The target is a type II toxin-antitoxin system HicA family toxin from the Parcubacteria group.

Target sequence: MPEEDKIQRKELWRSLNNVRQGDWEKAGKRLGLDVFRYYGKGDHYVIRDPAYPDPSDYRGLITTVDKALNKISNQKIFKQILNCGIPEDNIWRALKMLK

Starting binder, a nanobody, numbered sequentially like the target: QVQLVESGGGLVQAGGSLRLSCAASRSDYRIFRAGWYRQAPGKQRELVADIRSDRSINYADSVKGRFTIARDNAKNTAYLQMNSLKPEDTAVYYCNAWLVNGLGLFLWGQGTQVTVSS

The predicted pose of the binder on its target:
């Protein structure tokens, strides 16, 4: 990876404090993931691996996206999506943070 | 528009071998994660093997040592080499894949029949 791209990725990582719940909903859909809105104690979304289409199958859960997000929670969500095998830059593009 | 196309299924005697292929129908869609699942009549679809972008591989216990999953990035194709086939391997085999062309897309293939006679 070229040095200027490494600098850009560090800056993107620092900018995750600006990502909101709706941005994750849209990114999940752009990535081809299953995205569900869960009603209950506050609004949140569940992002699921489509290889596990049964919503009760715990193996399909990637992450939950709560309404109150900060940099740390956004970085956790990013890592959980990355861990399901999606390349890092596809996640940045789905967030509209990289072209 | 873009589809996953499975091939390589058929009828084979016990102890025989088959190689299944799973290819994207368009070259502008790149496979970065692929898996094989199978479904016998009256049973639920089950994982056989998957291969992820970091090259980690999972196998069902029932196929370990007999089946090998591989990915050929130049051909944009995933393969399942099936050796020492048994009648209980008889099923429709489905591939799935995560594809990218800017956006992500998750697809299942149409399925290919594997029949292992005793």
């Amino acid at each position: 990876m070229p040095e200027e791209d490494k600098i850009q990725r560090k800056e993107l990582w620092r900018s995750l404090n600006n990502v909101r719940q709706g941005d994750w909903e849209k990114a999940g859909k752009r990535l081809g993931l299953d995205v569900f809105r869960y009603y209950g104690k506050g609004d949140h979304y569940v992002i699921r691996d489509p290889a596990y289409p049964d919503p009760s199958d715990y193996r399909g859960l990637i992450t939950t996206v709560d309404k109150a997000l900060n940099k740390i929670s956004n970085q956790k969500i990013f890592k959980q999506i990355l861990n399901c095998g999606i390349p890092e830059d596809n996640i940045w593009r789905a967030l509209k943070m990289l072209k | 528009q873009v589809q996953l196309v499975e091939s390589g299924g058929g009828l084979v005697q016990a102890g025989g071998s088959l190689r299944l292929s799973c290819a994207a129908s368009r070259s502008d869609y790149r496979i970065f994660r692929a898996g094989w699942y199978r479904q016998a009549p009256g049973k639920q679809r089950e994982l056989v093997a998957d291969i992820r972008s970091d090259r980690s591989i999972n196998y069902a216990d029932s196929v370990k040592g007999r089946f090998t999953i591989a990915r050929d990035n130049a051909k944009n194709t995933a393969y399942l080499q099936m050796n020492s086939l048994k009648p209980e391997d008889t099923a429709v085999y489905y591939c799935n894949a995560w594809l990218v062309n800017g956006l992500g897309l998750f697809l299942w293939g149409q399925g290919t029949q594997v029949t292992v006679s005793s």

Every structure and every effect of an edit described here is inferred by computation, not measured.

## Mutant 1: position 54

Q: Will Asp54Glu let the binder engage the target more strongly?

A: Yes, far more strongly, by prediction. The starting binder cannot be placed reliably on the target, and this edit lengthens an acidic side chain in CDR2 by one carbon. Glu54 makes no consistent contact with the target, so its contacts do not explain the gain. This mutant becomes the template, the best design so far and the base for further edits.

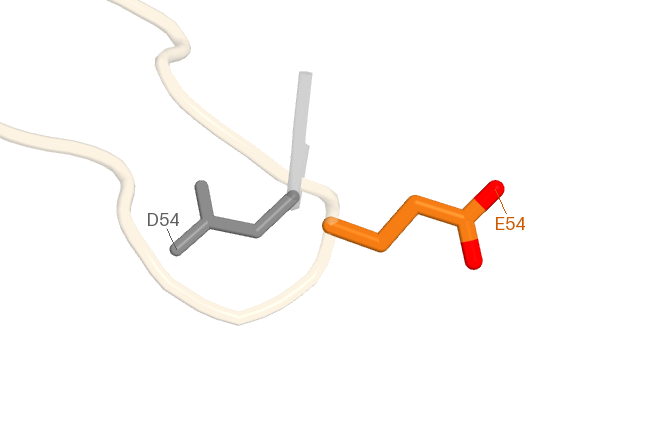
Asp54Glu, with no target residue near enough to draw; close-ups show old side chains in gray, new ones in orange and target residues in blue. Only one of the repeated predictions is pictured each time, with dashes for its possible hydrogen bonds; the discussion ignores those that don't recur across predictions.

## Mutant 2: position 104

Q: What's the verdict on Gly104Ala?

A: Neutral, with predicted binding about the same. In CDR3, Gly104 forms a backbone-to-backbone hydrogen bond with Arg30, in a target helix. Alanine loses that bond and only grazes the target's Arg30, Leu31 and Asn90. Nearby packing rearranges, with the binder's Val100 reaching the target's Pro87, which may offset the loss. Glycine stays.

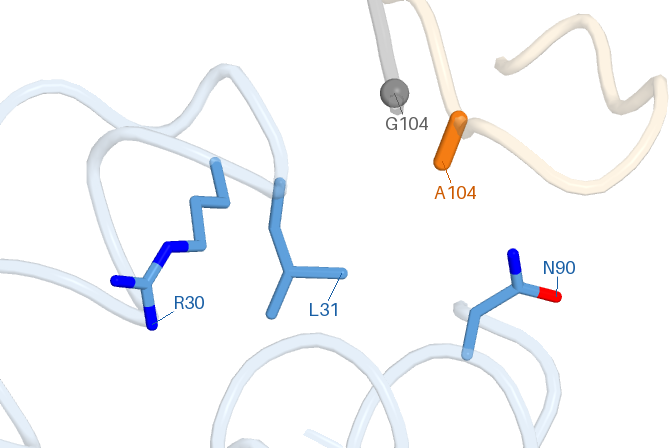
Gly104Ala beside target residues Arg30, Leu31 and Asn90.

## Mutant 3: positions 33 and 52

Q: Which direction does the affinity move with Arg33Glu/Arg52Lys?

A: Sharply downward, in the prediction. The binder's Arg33 in CDR1 and Arg52 in CDR2 both form salt bridges with Asp49, in a target loop. The mutant has no dependable binding position. Glutamate would plausibly repel Asp49, and lysine offers fewer hydrogen bonds than arginine, but the two effects cannot be separated. Both arginines stay.

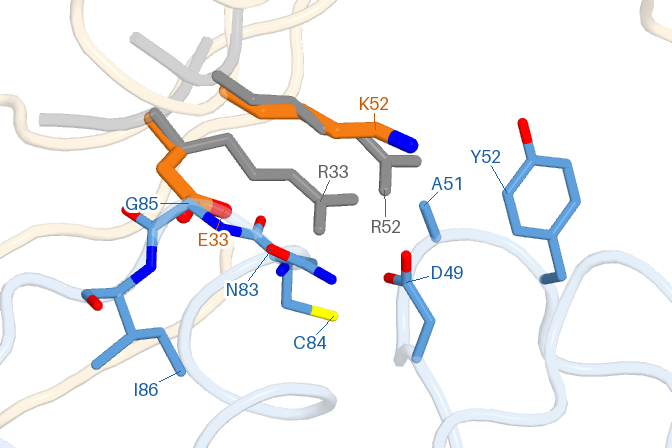
Arg33Glu/Arg52Lys laid onto the template's pose, near target residues including Asp49, Cys84 and Gly85.

## Mutant 4: position 32

Q: Can you tell me whether Phe32Trp gains or loses affinity?

A: It is predicted to lose affinity. The binder's Phe32, in CDR1, rests against Pro87 in a target loop, and tryptophan does too. Elsewhere, the binder's Gly102 gains a backbone hydrogen bond to the target's Asn90, while its Phe106 trades the target's Leu33 for Ala51. These contacts give no clear reason for the decline. Phenylalanine stays.

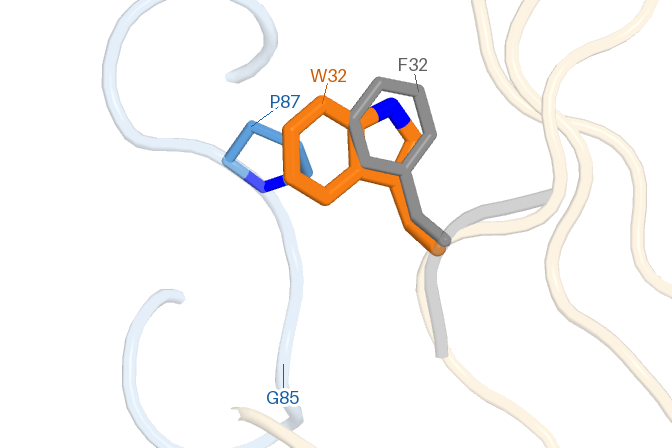
Phe32Trp beside target residues Gly85 and Pro87.

## Mutant 5: position 33

Q: What is the expected affinity change for Arg33Phe?

A: A large decrease. Besides pairing with the target's Asp49, the binder's Arg33 donates a hydrogen bond to the backbone of Cys84 and lies against Gly85. Phenylalanine has neither charge nor a side-chain donor, which probably explains why the model finds no convincing placement. The edit is dropped.

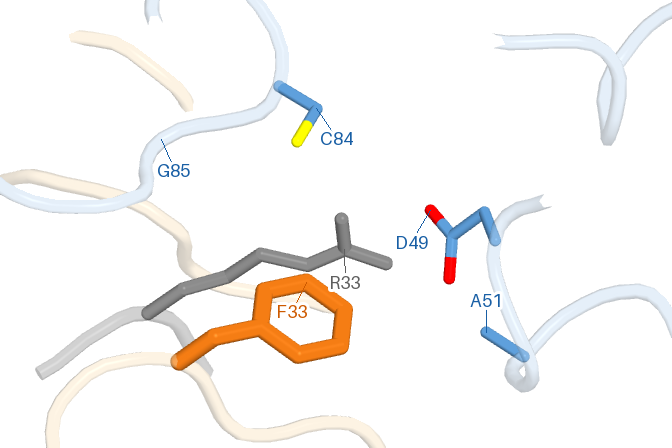
Arg33Phe with target residues Asp49, Ala51, Cys84 and Gly85.

## Mutant 6: position 106

Q: Will Phe106Pro let the binder engage the target more strongly?

A: No, far less strongly, according to the model. Phe106, in CDR3, lies against the target's nonpolar Leu33 and Pro50. With proline, the binding position becomes uncertain. Proline removes the aromatic ring and constrains the backbone, and either change could be responsible. Phenylalanine stays.

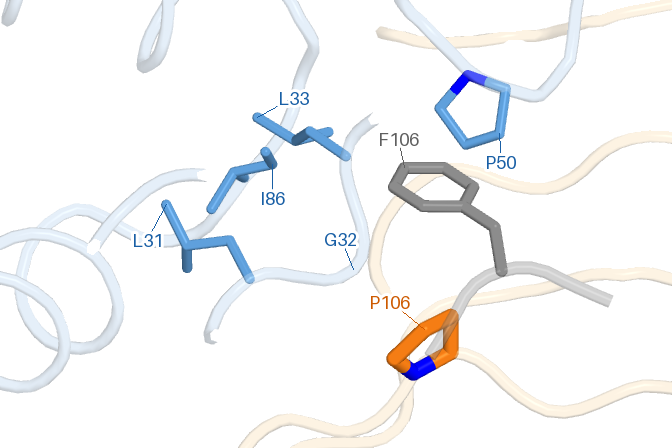
Phe106Pro near target residues including Leu33, Pro50 and Ile86.

## Mutant 7: position 100

Q: What's the verdict on Val100His?

A: Neutral, with computed binding essentially unchanged. Val100, in CDR3, only brushes Asn90 in a target helix. Histidine both packs against that residue and hydrogen-bonds to it. The new bond may merely repay the cost of taking polar groups out of water. The template keeps valine.

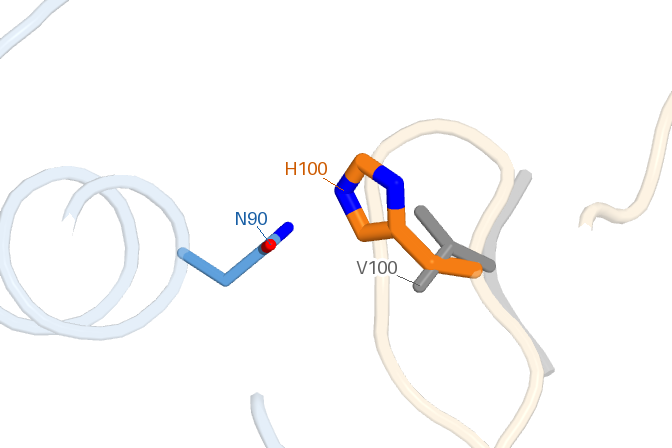
Val100His beside the target's Asn90.

## Mutant 8: position 33

Q: Which direction does the affinity move with Arg33Lys?

A: Steeply downward, as modelled. Lysine preserves the salt bridge to the target's Asp49 but loses the hydrogen bond to the Cys84 backbone and the contact with Gly85. Positive charge alone therefore seems insufficient. Arginine's broad guanidinium group can serve two partners at once, which lysine's smaller tip apparently cannot do here. Arginine stays.

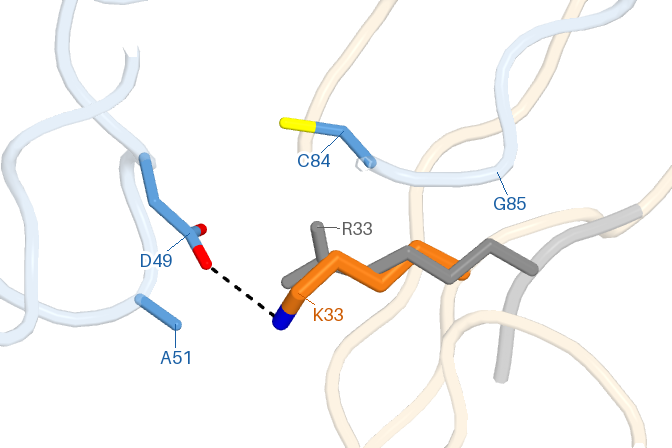
Arg33Lys with target residues Asp49, Ala51, Cys84 and Gly85.

## Mutant 9: positions 32 and 33

Q: Does Phe32His/Arg33Trp gain or lose affinity?

A: It loses a great deal of predicted affinity. These CDR1 neighbours ordinarily reach the target's Pro87 and Asp49, respectively, but the mutant cannot be positioned with confidence. Losing arginine could be enough, judging from the single edits at position 33, so histidine's effect is unknown. Neither edit is kept.

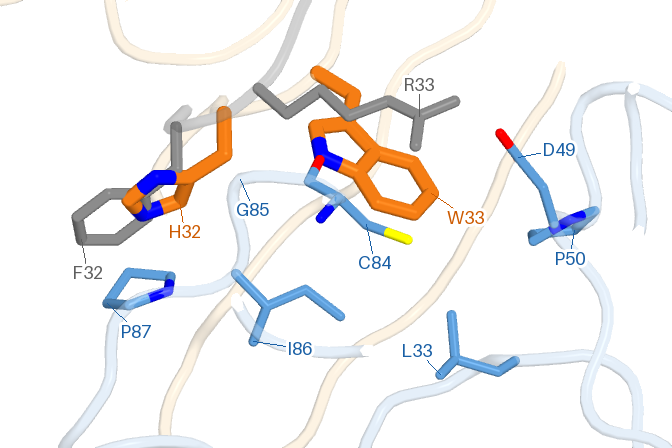
Phe32His/Arg33Trp near target residues including Asp49, Cys84 and Pro87.

## Mutant 10: positions 33 and 104

Q: What is the expected affinity change for Arg33Phe/Gly104Tyr?

A: A large decrease. The template's links from Arg33 to the target's Asp49 and from Gly104 to the target's Arg30 give way to an uncertain placement. Arg33Phe does this alone, so we learn only that tyrosine fails to rescue it. The template stands.

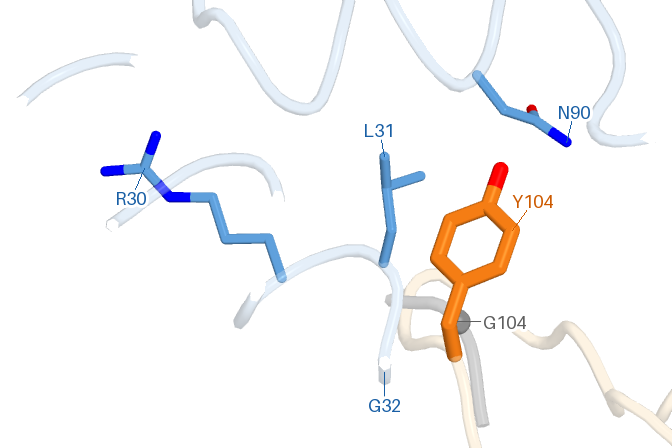
Gly104Tyr near target residues Arg30, Leu31, Gly32 and Asn90.

## Mutant 11: positions 33 and 105

Q: Will Arg33Leu/Leu105Ile let the binder engage the target more strongly?

A: No, it is predicted to bind far less strongly. No reliable arrangement emerges. Leucine at position 33 cannot form a salt bridge with the target's Asp49, whereas Leu105 in CDR3 has only a glancing contact with the target's Leu31 to lose. The missing arginine is the likelier cause. Both edits are discarded.

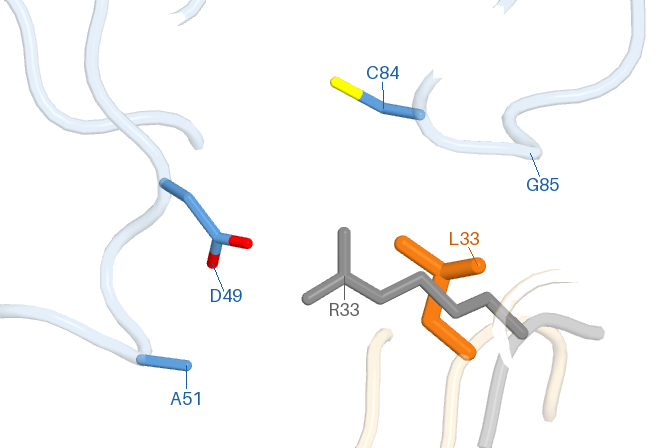
Arg33Leu with target residues Asp49, Ala51, Cys84 and Gly85.

## Mutant 12: positions 52 and 106

Q: What's the verdict on Arg52Phe/Phe106Leu?

A: Very unfavourable, with much weaker predicted binding. The binder's Arg52 pairs with the target's Asp49 and leans on Cys84, while its Phe106 covers the target's Leu33 and Pro50. Removing the charge and shrinking the nonpolar side chain together leave no trustworthy placement, and we cannot apportion the blame. The template stands.

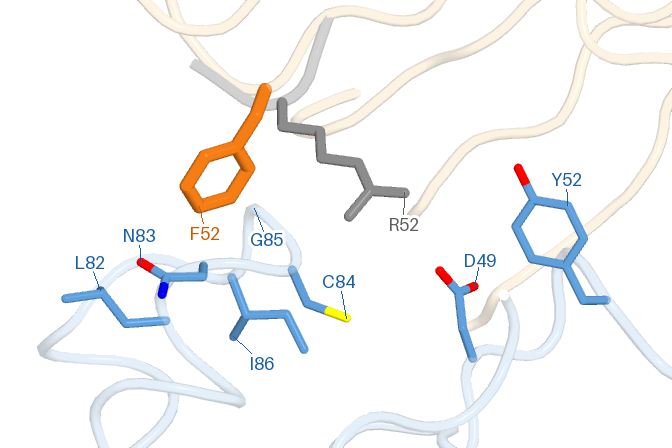
Arg52Phe laid onto the template's pose, near target residues including Asp49, Tyr52 and Cys84.

## Mutant 13: positions 56 and 103

Q: Which direction does the affinity move with Ser56Asn/Leu103Phe?

A: Upward, in the prediction. Ser56 in CDR2 has no lasting target contact, but the longer asparagine hydrogen-bonds to the backbone of the target's Asn83. In CDR3, Phe103 lies against the target's Arg30 as leucine did, and an aromatic face can suit arginine's flat, charged end. The binder's Phe106 also shifts from the target's Leu33 to Ala51. Either edit, or both, may supply the gain, and both enter the template.

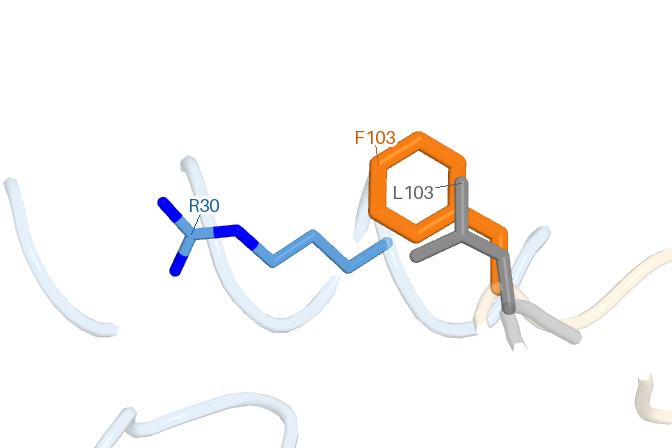
Leu103Phe beside the target's Arg30.

## Mutant 14: position 105

Q: Can you tell me whether Leu105Ile gains or loses affinity?

A: Neither; predicted affinity is about the same. Both isomers only skim the target's Leu31, so moving the side-chain branch probably changes little. This also supports blaming the lost arginine in mutant 11. Leucine stays.

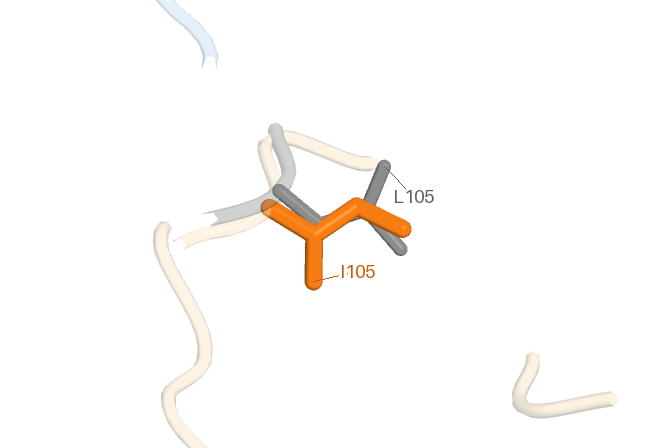
Leu105Ile, with no target residue near enough to draw.

## Mutant 15: positions 100 and 104

Q: What is the expected affinity change for Val100Ile/Gly104Ala?

A: A decrease. Ile100 makes fuller contact with the target's Asn90, and Ala104 trades the backbone bond to the target's Arg30 for packing against Leu31. The binder's Trp98 loses its hydrogen bond and packing with that same Leu31. New contacts from the binder's Phe32 and Tyr37 apparently do not compensate. Neither edit is carried forward.

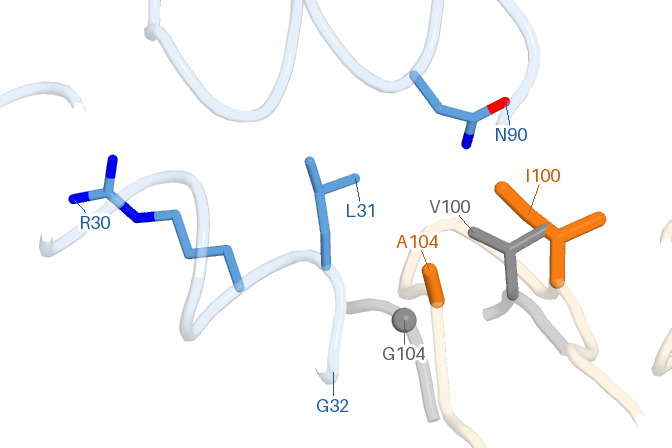
Val100Ile/Gly104Ala near target residues Arg30, Leu31, Gly32 and Asn90.

## Mutant 16: position 100

Q: Will Val100Ile alone let the binder engage the target more strongly?

A: No, less strongly, by prediction. Isoleucine again sits against the target's Asn90, but the binder's Trp98 gives up Pro87 and Asn90 for the target's Leu33 and Pro50. The binder's Arg33 also loses touch with the target's Gly85. The added carbon may crowd the bulky tryptophan nearby. The template keeps valine.

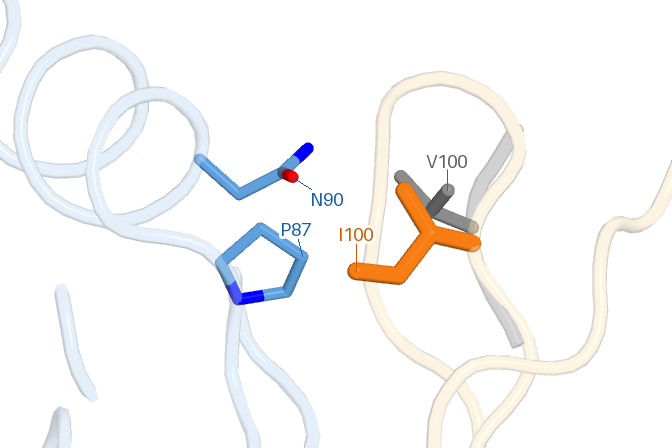
Val100Ile beside target residues Pro87 and Asn90.

## Mutant 17: positions 98 and 100

Q: What's the verdict on Trp98Phe/Val100Ile?

A: Favourable: predicted binding improves. Trp98, in CDR3, hydrogen-bonds to the backbone of the target's Leu31 and touches Leu31, Ile86, Pro87 and Asn90. Phenylalanine retains only Ile86, while the binder's Ile100 settles against the target's Asn90. The binder's Arg33 again loses the target's Gly85, so that contact seems dispensable.

Since Val100Ile alone is unfavourable, Trp98Phe is what reverses the result in this pairing. Perhaps the smaller ring leaves room for isoleucine, though Trp98Phe is not tested alone. Both edits enter the template.

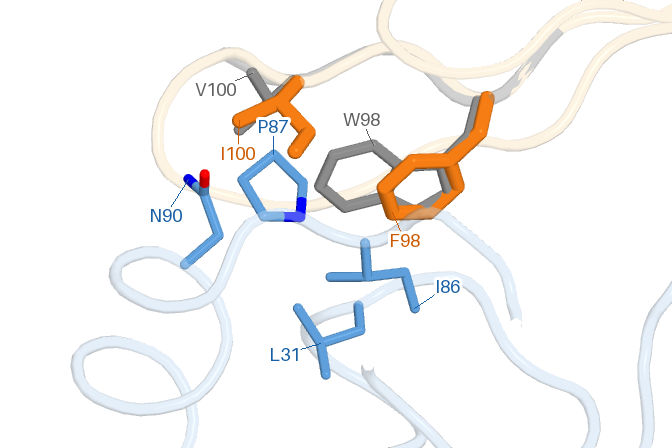
Trp98Phe/Val100Ile with target residues Leu31, Ile86, Pro87 and Asn90.

## Mutant 18: position 31

Q: Which direction does the affinity move with Ile31Met?

A: Nowhere much; the prediction stays put. Neither side chain at this CDR1 position keeps in touch with the target, which probably makes the swap unimportant. The binder's Arg33 picks up packing against the target's Cys84 without evident benefit. Isoleucine stays.

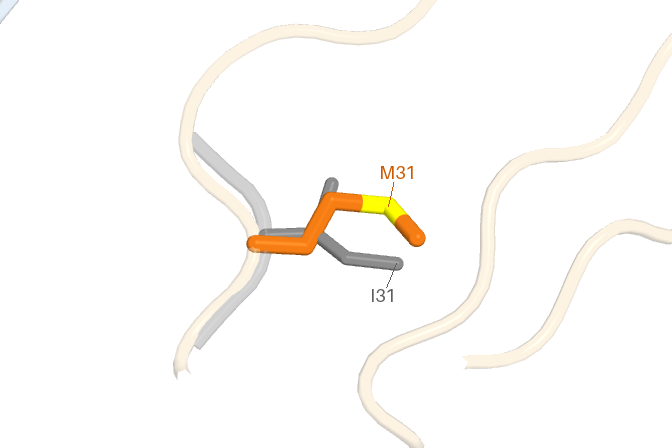
Ile31Met, with no target residue near enough to draw.

## Mutant 19: positions 99 and 104

Q: Does Leu99Val/Gly104Ala gain or lose affinity?

A: It loses affinity, as computed. Neither leucine nor valine at position 99 in CDR3 holds a target contact. Ala104 keeps the backbone bond to the target's Arg30 this time and adds packing against Leu31, so the contacts do not account for the loss. Either edit might subtly disturb the loop, and neither is kept.

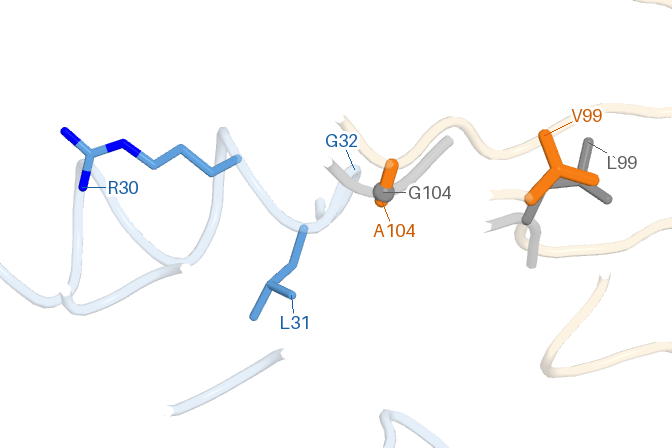
Leu99Val/Gly104Ala near target residues Arg30, Leu31 and Gly32.

## What the predictions favour

The best design overall is mutant 17, which carries Asp54Glu/Ser56Asn/Trp98Phe/Val100Ile/Leu103Phe. It has a confidently modelled interface and is predicted to bind far better than the starting nanobody.

Final binder sequence: QVQLVESGGGLVQAGGSLRLSCAASRSDYRIFRAGWYRQAPGKQRELVADIRSERNINYADSVKGRFTIARDNAKNTAYLQMNSLKPEDTAVYYCNAFLINGFGLFLWGQGTQVTVSS

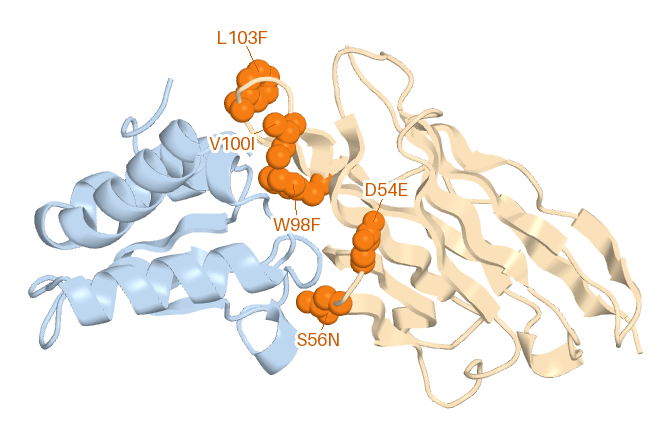
The final complex, with the target in pale blue, the binder in pale orange and side chains that differ from the start as orange spheres.

Above all, the predictions favour arginine at binder position 33, where it reaches both the target's Asp49 and the Cys84 backbone. The binder's Arg52 adds a second salt bridge to Asp49 and is worth retaining, although it is only tested in double mutants. In the same loop, Asn56 supplies a hydrogen bond to the target's Asn83 backbone, and glutamate is strongly preferred to aspartate at 54 despite making no steady contact.

Elsewhere, the modelled interface relies mostly on aromatic and nonpolar side chains. Naming the binder first, Phe32 meets Pro87, Phe98 meets Ile86, Ile100 meets Asn90, Phe103 meets Arg30, and Phe106 meets Pro50 and Ala51. The binder's Gly104 bonds to the target's Arg30 backbone, and no tested replacement improves on it. From the framework, Tyr37 hydrogen-bonds to the target's Tyr52, and Trp108 rests on the target's Ala51.

The predictions argue against replacing the binder's Arg33, even with lysine, and against proline at 106, tryptophan at 32, or isoleucine at 100 alongside Trp98. They favour neighbouring side chains that suit one another over simply adding bulk or contacts.